The target was the major curlin subunit, the building block of bacterial curli fibres: MKLWKIMAVSALVFSGSSMASGFGYGGGPSTPVFQTTNWHEELQIYQEGSLNLANATQTSAQNSLTTVNQHGNANVASSNQVGDRSLLDIHQAGNFNRADALQSGDKSKLLISQSGTANYANATQSASGSLANIVQVGTANRAYASQQ

The starting design was a minibinder of 71 residues: DEYKRAMDEYIERLRDPDIPSEEIIEASRRAMEALVRLQGAEEPFKFRFEADGRTFLVRYEYGKGVEVTEE

Predicted complex (target, then binder):
């Protein structure tokens, strides 16, 4: 019997610093050789510019990927990925963009792309096998997405 | 949450295309100060942003705070 330990992975990254997590690093420090050849948790945060904030959490996110790419200044991304085999991707280009994402279903994709100034996106995805895609271009756009 | 409230206000004010520059300046300054406090930022920085065809300069120095001016 395999005793599967669920791991929560959190990264808080500020502009001007770089935190790199390799494949499976957030899923366990030194995993024993066992069964799940395709299993991993992966959290990637890339930041360019000043005062960008990424607060990304993976909880029980087996074979799931969160990516946050921030280009510009004062962009804030906050994500919480719960569930397996899911993709959460936030891309922000510009200034003062804010994205809040909660993904709690399995086999789901949540994509947020913001380009411009002061755009706000809030996405909650609790349905499994679902796709949510928010694209904002311009100034002061607001988008709210809920999938249940 | 100070940052979330300041940012919500900033986004809402920017939806008005006739917003005076002084209001953009103050709202962005408040949002930046809240973000600086949230991150504990001590390194100085400056950058430009555009809003409705207007360009603004943001400057921060530890101990002096955030300053926003229109160019």
């Amino acid at each position: 019997m395999k005793l599967w330990k669920i791991m929560a992975v959190s990264a808080l990254v500020f502009s001007g610093s770089s935190m790199a997590s390799g494949f499976g690093y957030g899923g366990g420090p030194s995993t024993p050789v066992f069964q799940t050849t395709n299993w991993h948790e992966e959290l990637q945060i890339y930041q360019e510019g000043s005062l960008n904030l990424a607060n990304a959490t993976q909880t029980s996110a087996q074979n799931s990927l969160t990516t946050v790419n921030q280009h510009g200044n004062a962009n804030v991304a906050s994500s919480n990925q719960v569930g397996d085999r899911s993709l959460l991707d936030i891309h922000q280009a510009g200034n003062f963009n804010r994205a809040d994402a909660l993904q709690s279903g399995d086999k789901s994709k949540l994509l947020i792309s913001q380009s411009g100034t002061a755009n706000y996106a809030n996405a909650t995805q609790s349905a499994s096998g679902s796709l949510a895609n928010i694209v904002q271009v311009g100034t002061a756009n607001r988008a709210y997405a809920s999938q249940q | 949450d100070e940052y979330k409230r300041a940012m919500d206000e900033y986004i809402e004010r920017l939806r008005d295309p006739d917003i005076p520059s002084e209001e953009i300046i103050e709202a962005s300054r408040r949002a930046m100060e809240a973000l600086v406090r949230l991150q504990g930022a001590e390194e100085p920085f400056k950058f430009r942003f555009e809003a409705d065809g207007r360009t603004f300069l943001v400057r921060y120095e530890y101990g002096k705070g955030v300053e926003v001016t229109e160019e």

The site spanned a row of target loops and the adjoining strands. The binder's first helix lay across target Phe96, Ala118 and Ala140, with salt bridges to Arg98 and Arg142. Its second helix covered target Leu51, Ala74 and Val76, while its first strand ran from target Ser50 to Thr117. All structures and changes in binding described here were predicted by computer, and none was measured. Each variant was made from the parent, the best design up to that point, and compared with it.

The first mutation was Val36 to Ala, in the second helix, where valine rested against target Leu51. Predicted affinity fell sharply. The variant could not be placed on the target with confidence, perhaps because alanine was too short to cover the leucine.

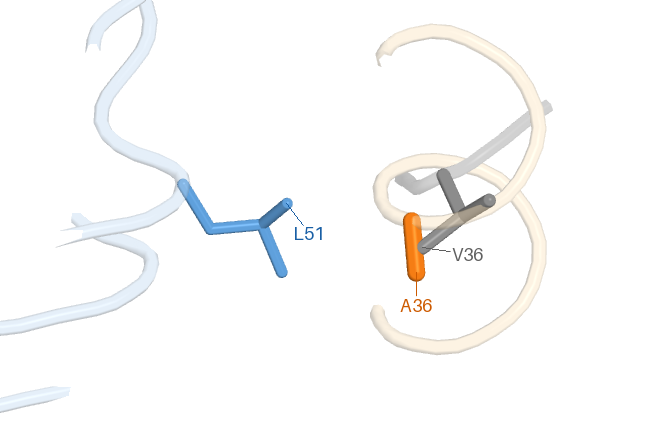
Val36 to Ala near target Leu51, with the old side chain in gray, the new one in orange and target residues in blue. The close-ups each come from a single predicted structure, whose polar contacts are dashed; the text counts only contacts that most of the models share.

Gln39 to His was combined with Phe47 to Leu. The glutamine, in the second helix, touched target Phe14 and Leu51 and hydrogen-bonded to the Leu51 backbone. The phenylalanine, in the first strand, lay against target Asn73, Asn95 and Phe96. The predicted effect was negative. No reliable binding mode emerged, and neither mutation could be singled out.

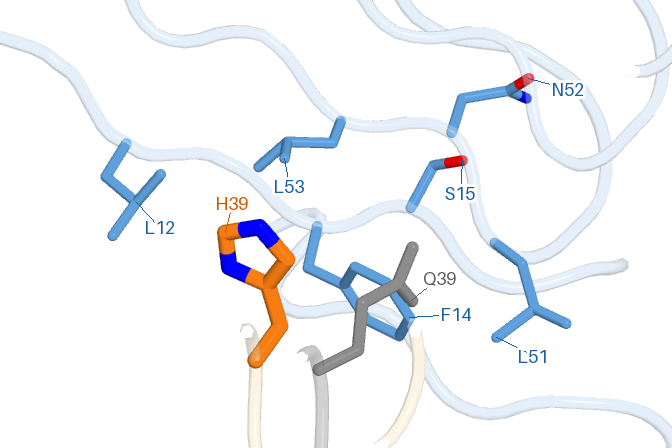
Gln39 to His, with target Phe14, Leu51, Asn52 and Leu53.

Ala41 to Ser changed a loop residue that only grazed target Leu51. Predicted affinity increased, and this variant became the parent. The serine made no lasting target contact, and binder Met32 lost touch with target Ala74. These contacts did not explain the gain, although a polar side chain may suit an exposed loop.

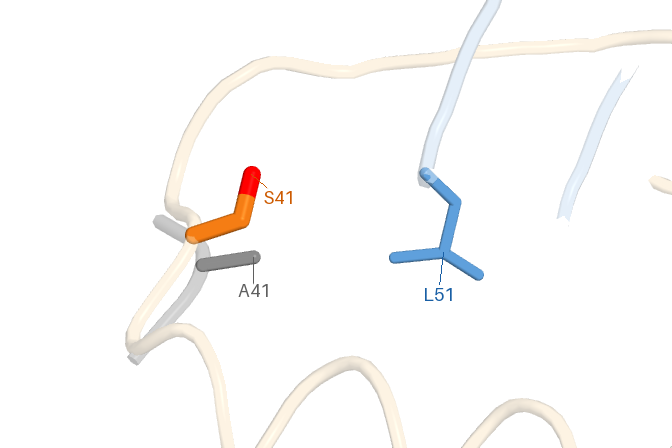
Ala41 to Ser beside target Leu51.

Met32 to Ala and Leu38 to Ala shortened side chains on the second helix. The methionine packed against target Leu51 and Phe96, whereas the leucine hardly reached target Leu53. The variant was predicted to bind more tightly, and both mutations were kept. Ala32 still met Phe96, Ala38 had no stable partner, and binder Tyr3 now reached Leu53. Removing bulk may have let the helices settle differently, though the individual effects were not separated.

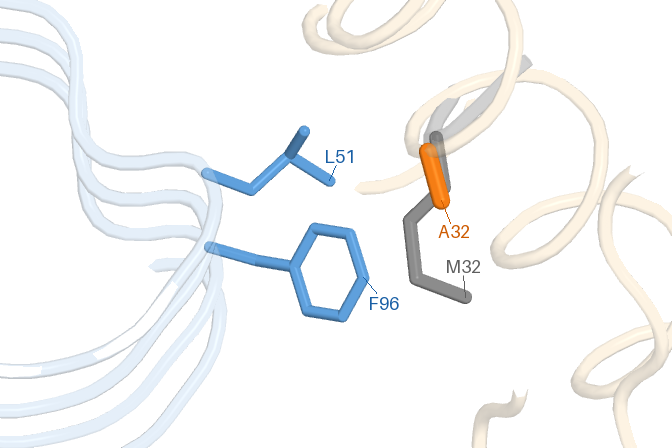
Met32 to Ala, with target Leu51 and Phe96.

Lys4 to Arg was paired with Phe47 to Tyr. The lysine, in the first helix, lay against the similarly charged target Arg98, and Phe47 met target Asn73, Asn95 and Phe96. Predicted affinity decreased greatly. Tyr47 kept the same partners, and Arg4 formed hydrogen bonds with target Ser78 and Arg98, but binder Tyr3 left target Val76. A larger cation beside Arg98 or a poorly accommodated tyrosine hydroxyl could have been responsible.

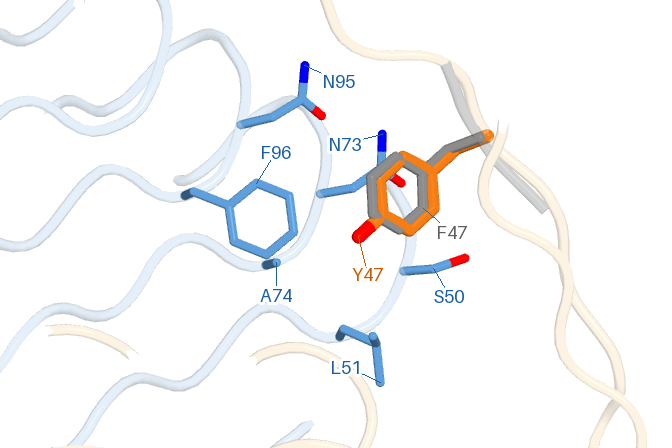
Phe47 to Tyr among target Asn73, Asn95 and Phe96.

Another variant joined Gln39 to Phe with Phe47 to His. In this parent, Gln39 touched target Trp4 and Leu51 and bonded to the Leu51 backbone, while Phe47 retained its usual neighbours. The predicted effect was strongly negative, and the position of the binder became uncertain. Phenylalanine cannot donate glutamine's hydrogen bond, and histidine offers a smaller, more polar ring to target Phe96, but their contributions could not be told apart.

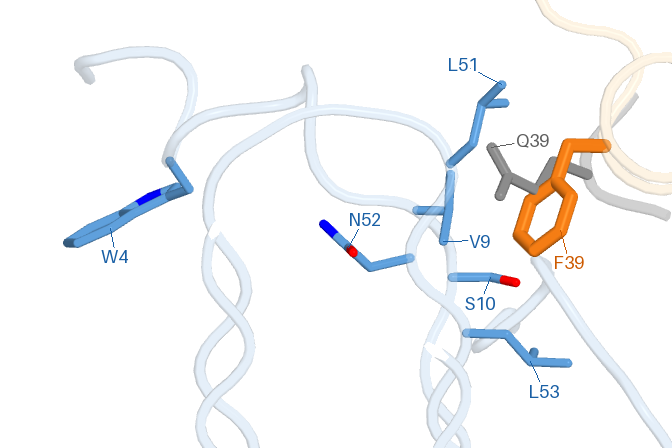
Gln39 to Phe near target Trp4, Leu51 and Leu53.

Gln39 to Leu altered the same contact with target Trp4 and Leu51, this time alone. Predicted affinity was essentially unchanged, and the parent was retained. Leucine lost the hydrogen bond but packed against target Leu51 and Leu53, suggesting that nonpolar contact could compensate for it.

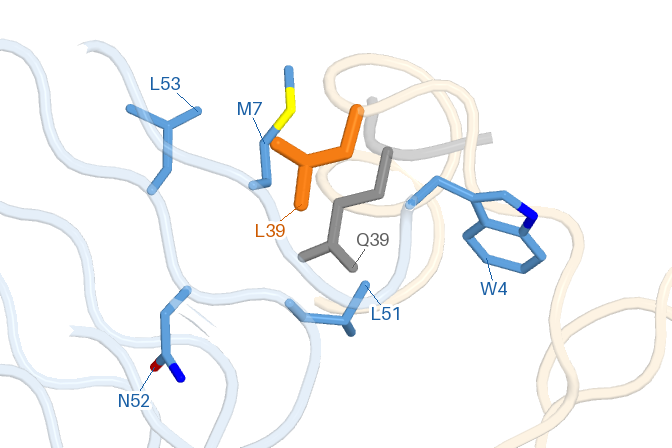
Gln39 to Leu, with target Trp4, Leu51 and Leu53.

Ile11 to Leu accompanied Phe47 to Leu. The isoleucine, in the first helix, sat against target Ala118 and Tyr120, and the phenylalanine against target Asn73, Asn95 and Phe96. The variant was predicted to bind far more weakly and had no dependable modelled complex. Every variant lacking Phe47 had now fared worse, which suggested a need for its plain aromatic ring, although each also carried another mutation.

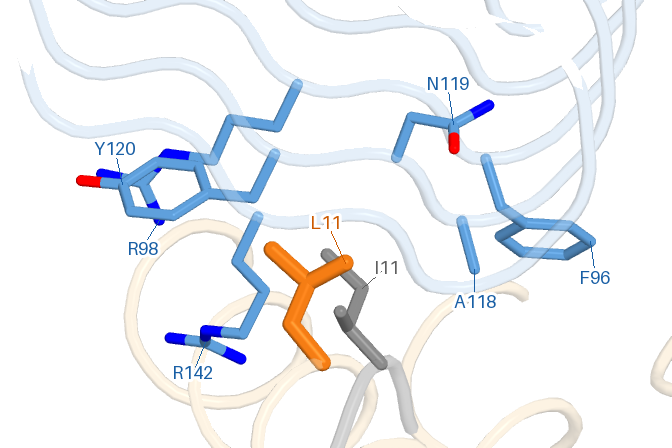
Ile11 to Leu near target Ala118, Tyr120 and Arg142.

Leu35 to Ala shortened a second-helix residue that spanned target Leu51, Ala74 and Val76. Predicted affinity fell steeply. Alanine reached only Leu51, and the neighbouring binder Val36 lost its own contact there. The leucine probably filled this hydrophobic patch and supported the packing around it.

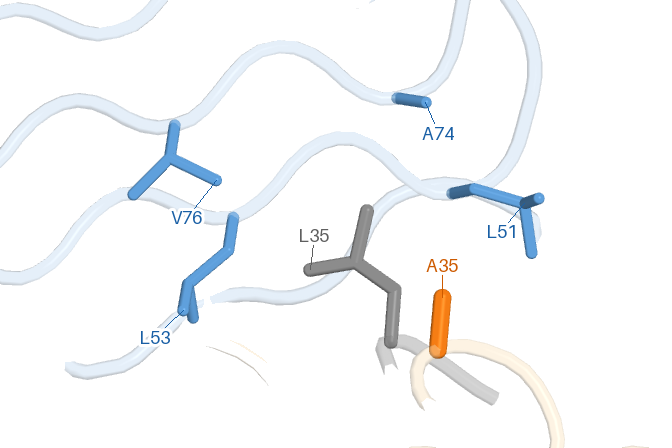
Leu35 to Ala, with target Leu51, Leu53, Ala74 and Val76.

Glu12 to Gln removed a first-helix charge that formed a salt bridge with target Arg142. Predicted affinity decreased. Glutamine only brushed the arginine, and since the two side chains are similar in size, the lost attraction was the likely cause.

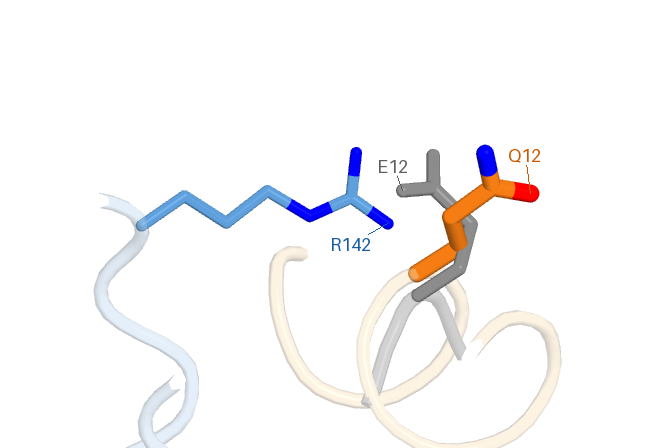
Glu12 to Gln beside target Arg142.

Leu14 to Ala, in the first helix, came with Asp52 to Asn, in a binder loop. The leucine packed against target Thr139, which the aspartate scarcely touched. Predicted affinity rose substantially, and the variant became the parent. The new side chains made only marginal contacts, but the binder shifted. Its Asp1 formed a salt bridge with target Arg98, and its Tyr3 hydrogen-bonded to the backbone of target Ala74 and Phe96. The gain plausibly came from this repositioning, which could not be assigned to either mutation alone.

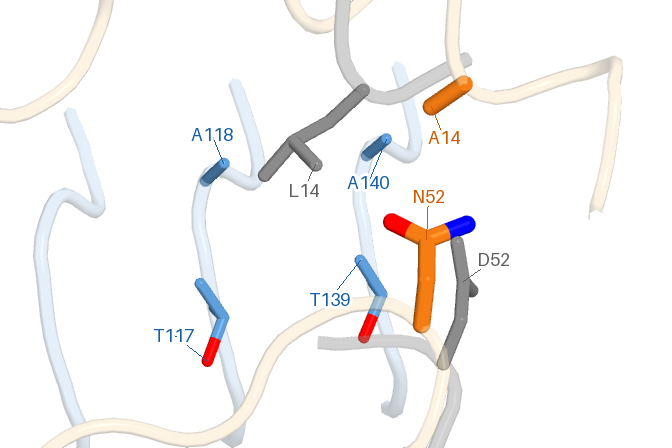
Leu14 to Ala and Asp52 to Asn near target Thr139 and Ala140.

Lys4 to Arg was then made by itself, with the lysine now lying against target Arg98 and Tyr120. The predicted effect was large and negative. Arginine stayed close to Arg98 but left Tyr120. Binder Asp8 took over the Arg98 salt bridge from Asp1, and binder Tyr3 lost its bond to target Ala74. As in the earlier pairing, a bulkier positive group beside Arg98 seemed to disturb the start of the helix.

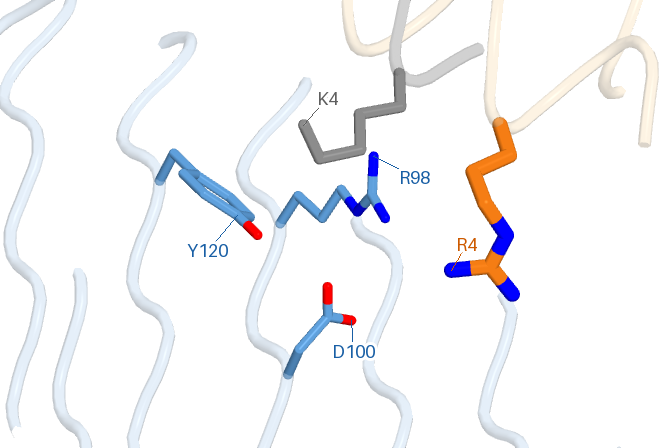
Lys4 to Arg, with target Arg98, Asp100 and Tyr120.

Ser28 to Lys lengthened a second-helix residue that touched target Phe96. The variant was predicted to bind much more weakly. Lysine still met Phe96, but hydrogen bonds from binder Tyr3 to target Asn97 and from binder Asp8 to target Arg142 disappeared. A long, charged side chain probably fitted poorly beside the ring.

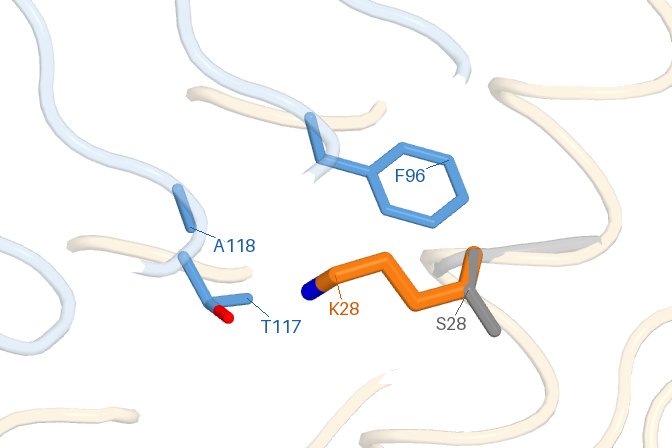
Ser28 to Lys near target Phe96, Thr117 and Ala118.

Tyr3 to Gln replaced a first-helix residue that packed against target Val76, Phe96 and Arg98 and bonded to the backbone of Ala74, Phe96 and Asn97. Predicted affinity fell markedly. Glutamine touched only target Leu53, and the binder moved, losing its Asp1 salt bridge. Tyrosine had apparently anchored the helix by combining a broad ring with a well-placed hydroxyl.

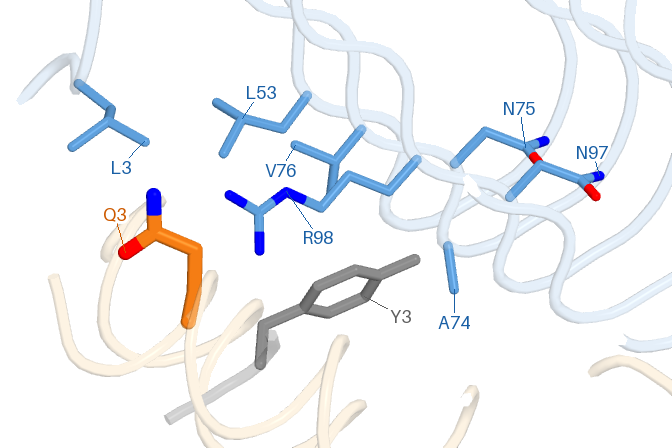
Tyr3 to Gln, with target Leu53, Ala74, Val76, Asn97 and Arg98.

Phe49 to Ile changed a first-strand residue lying on target Asn95 and Phe96. A large decrease in affinity was predicted. Isoleucine kept both partners, yet the binder shifted, giving up the Asp1 salt bridge and the Tyr3 bonds to target Ala74 and Phe96. The flat ring may have set a spacing that an aliphatic side chain could not maintain.

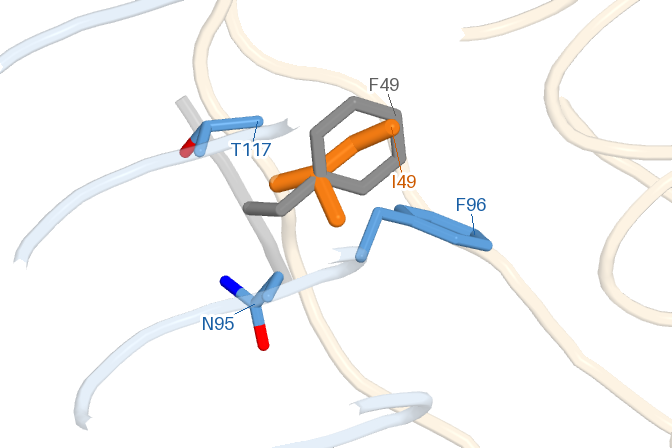
Phe49 to Ile beside target Asn95, Phe96 and Thr117.

Tyr10 to Phe was combined with Phe49 to Leu. The tyrosine, in the first helix, touched target Ala118 and Thr139, and the phenylalanine touched target Asn95 and Phe96. Predicted affinity fell. Both new residues met target Phe96 and Thr117, and the binder again moved and lost the same Asp1 and Tyr3 interactions. This was consistent with a preference for a ring at position 49, though the missing hydroxyl at position 10 may also have mattered.

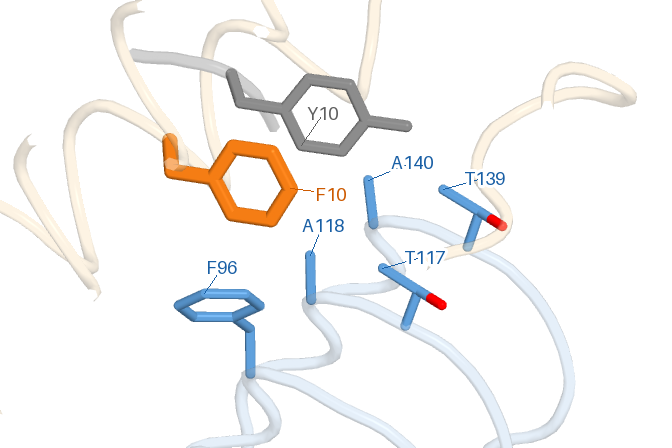
Tyr10 to Phe among target Phe96, Thr117, Ala118 and Thr139.

Phe45 to Ala removed a first-strand ring that rested on target Ser50 and Leu51. The predicted effect was positive, and the mutation was carried forward. Alanine kept the Leu51 contact, and the rest of the interface held. The ring was apparently dispensable, but the contacts did not show why its removal helped.

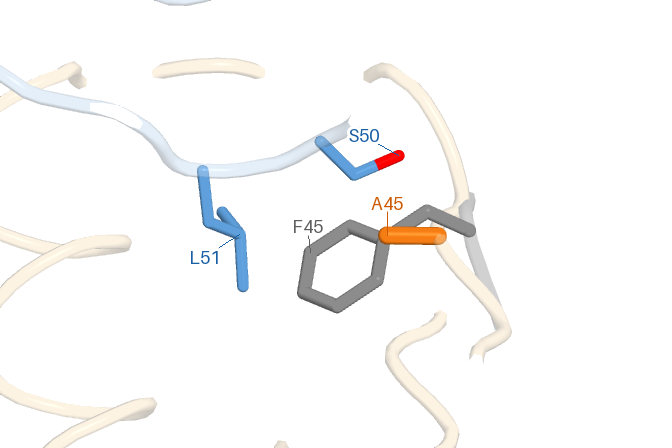
Phe45 to Ala, with target Ser50 and Leu51.

Glu12 to Gln was paired with Val36 to Trp. The glutamate now had little contact with target Arg142, while the valine still packed against target Leu51. The variant was predicted to bind more weakly. Gln12 remained peripheral, and Trp36 only skimmed Leu51, which binder Tyr60 now touched. Tryptophan may have been too large for the position, although losing the Glu12 charge had been unfavourable before.

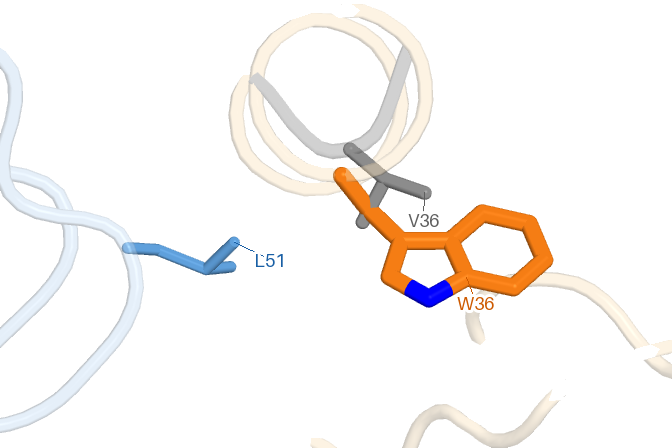
Val36 to Trp beside target Leu51.

The best design carried Leu14 to Ala, Met32 to Ala, Leu38 to Ala, Ala41 to Ser, Phe45 to Ala and Asp52 to Asn. It had a confidently modelled interface and was predicted to bind far more tightly than the starting design: DEYKRAMDEYIERARDPDIPSEEIIEASRRAAEALVRAQGSEEPAKFRFEANGRTFLVRYEYGKGVEVTEE

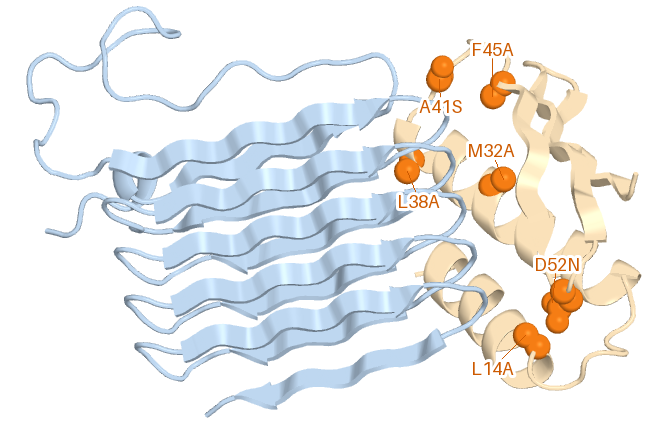
The final complex, with the target in pale blue, the binder in pale orange and the side chains that differ from the start as orange spheres.

For this target, the predictions favoured close packing around its Phe96 and Leu51. On the binder, that meant a tyrosine at position 3 to reach the target backbone, phenylalanine at 49 and probably at 47, and a small residue at 28. The Leu51 patch was best served by the medium-sized hydrophobic side chains of binder Leu35 and Val36, with either glutamine or leucine at 39. Acidic residues at binder positions 1 and 12 appeared to suit target Arg98 and Arg142, respectively.

The predictions argued against arginine at binder position 4, lysine at 28, and shortening the side chains at 35 or 36. Bulk was not needed everywhere, however. They favoured alanine at 45 and, as parts of paired mutations, at 14, 32 and 38, where smaller side chains may have allowed the main anchoring residues to seat more closely.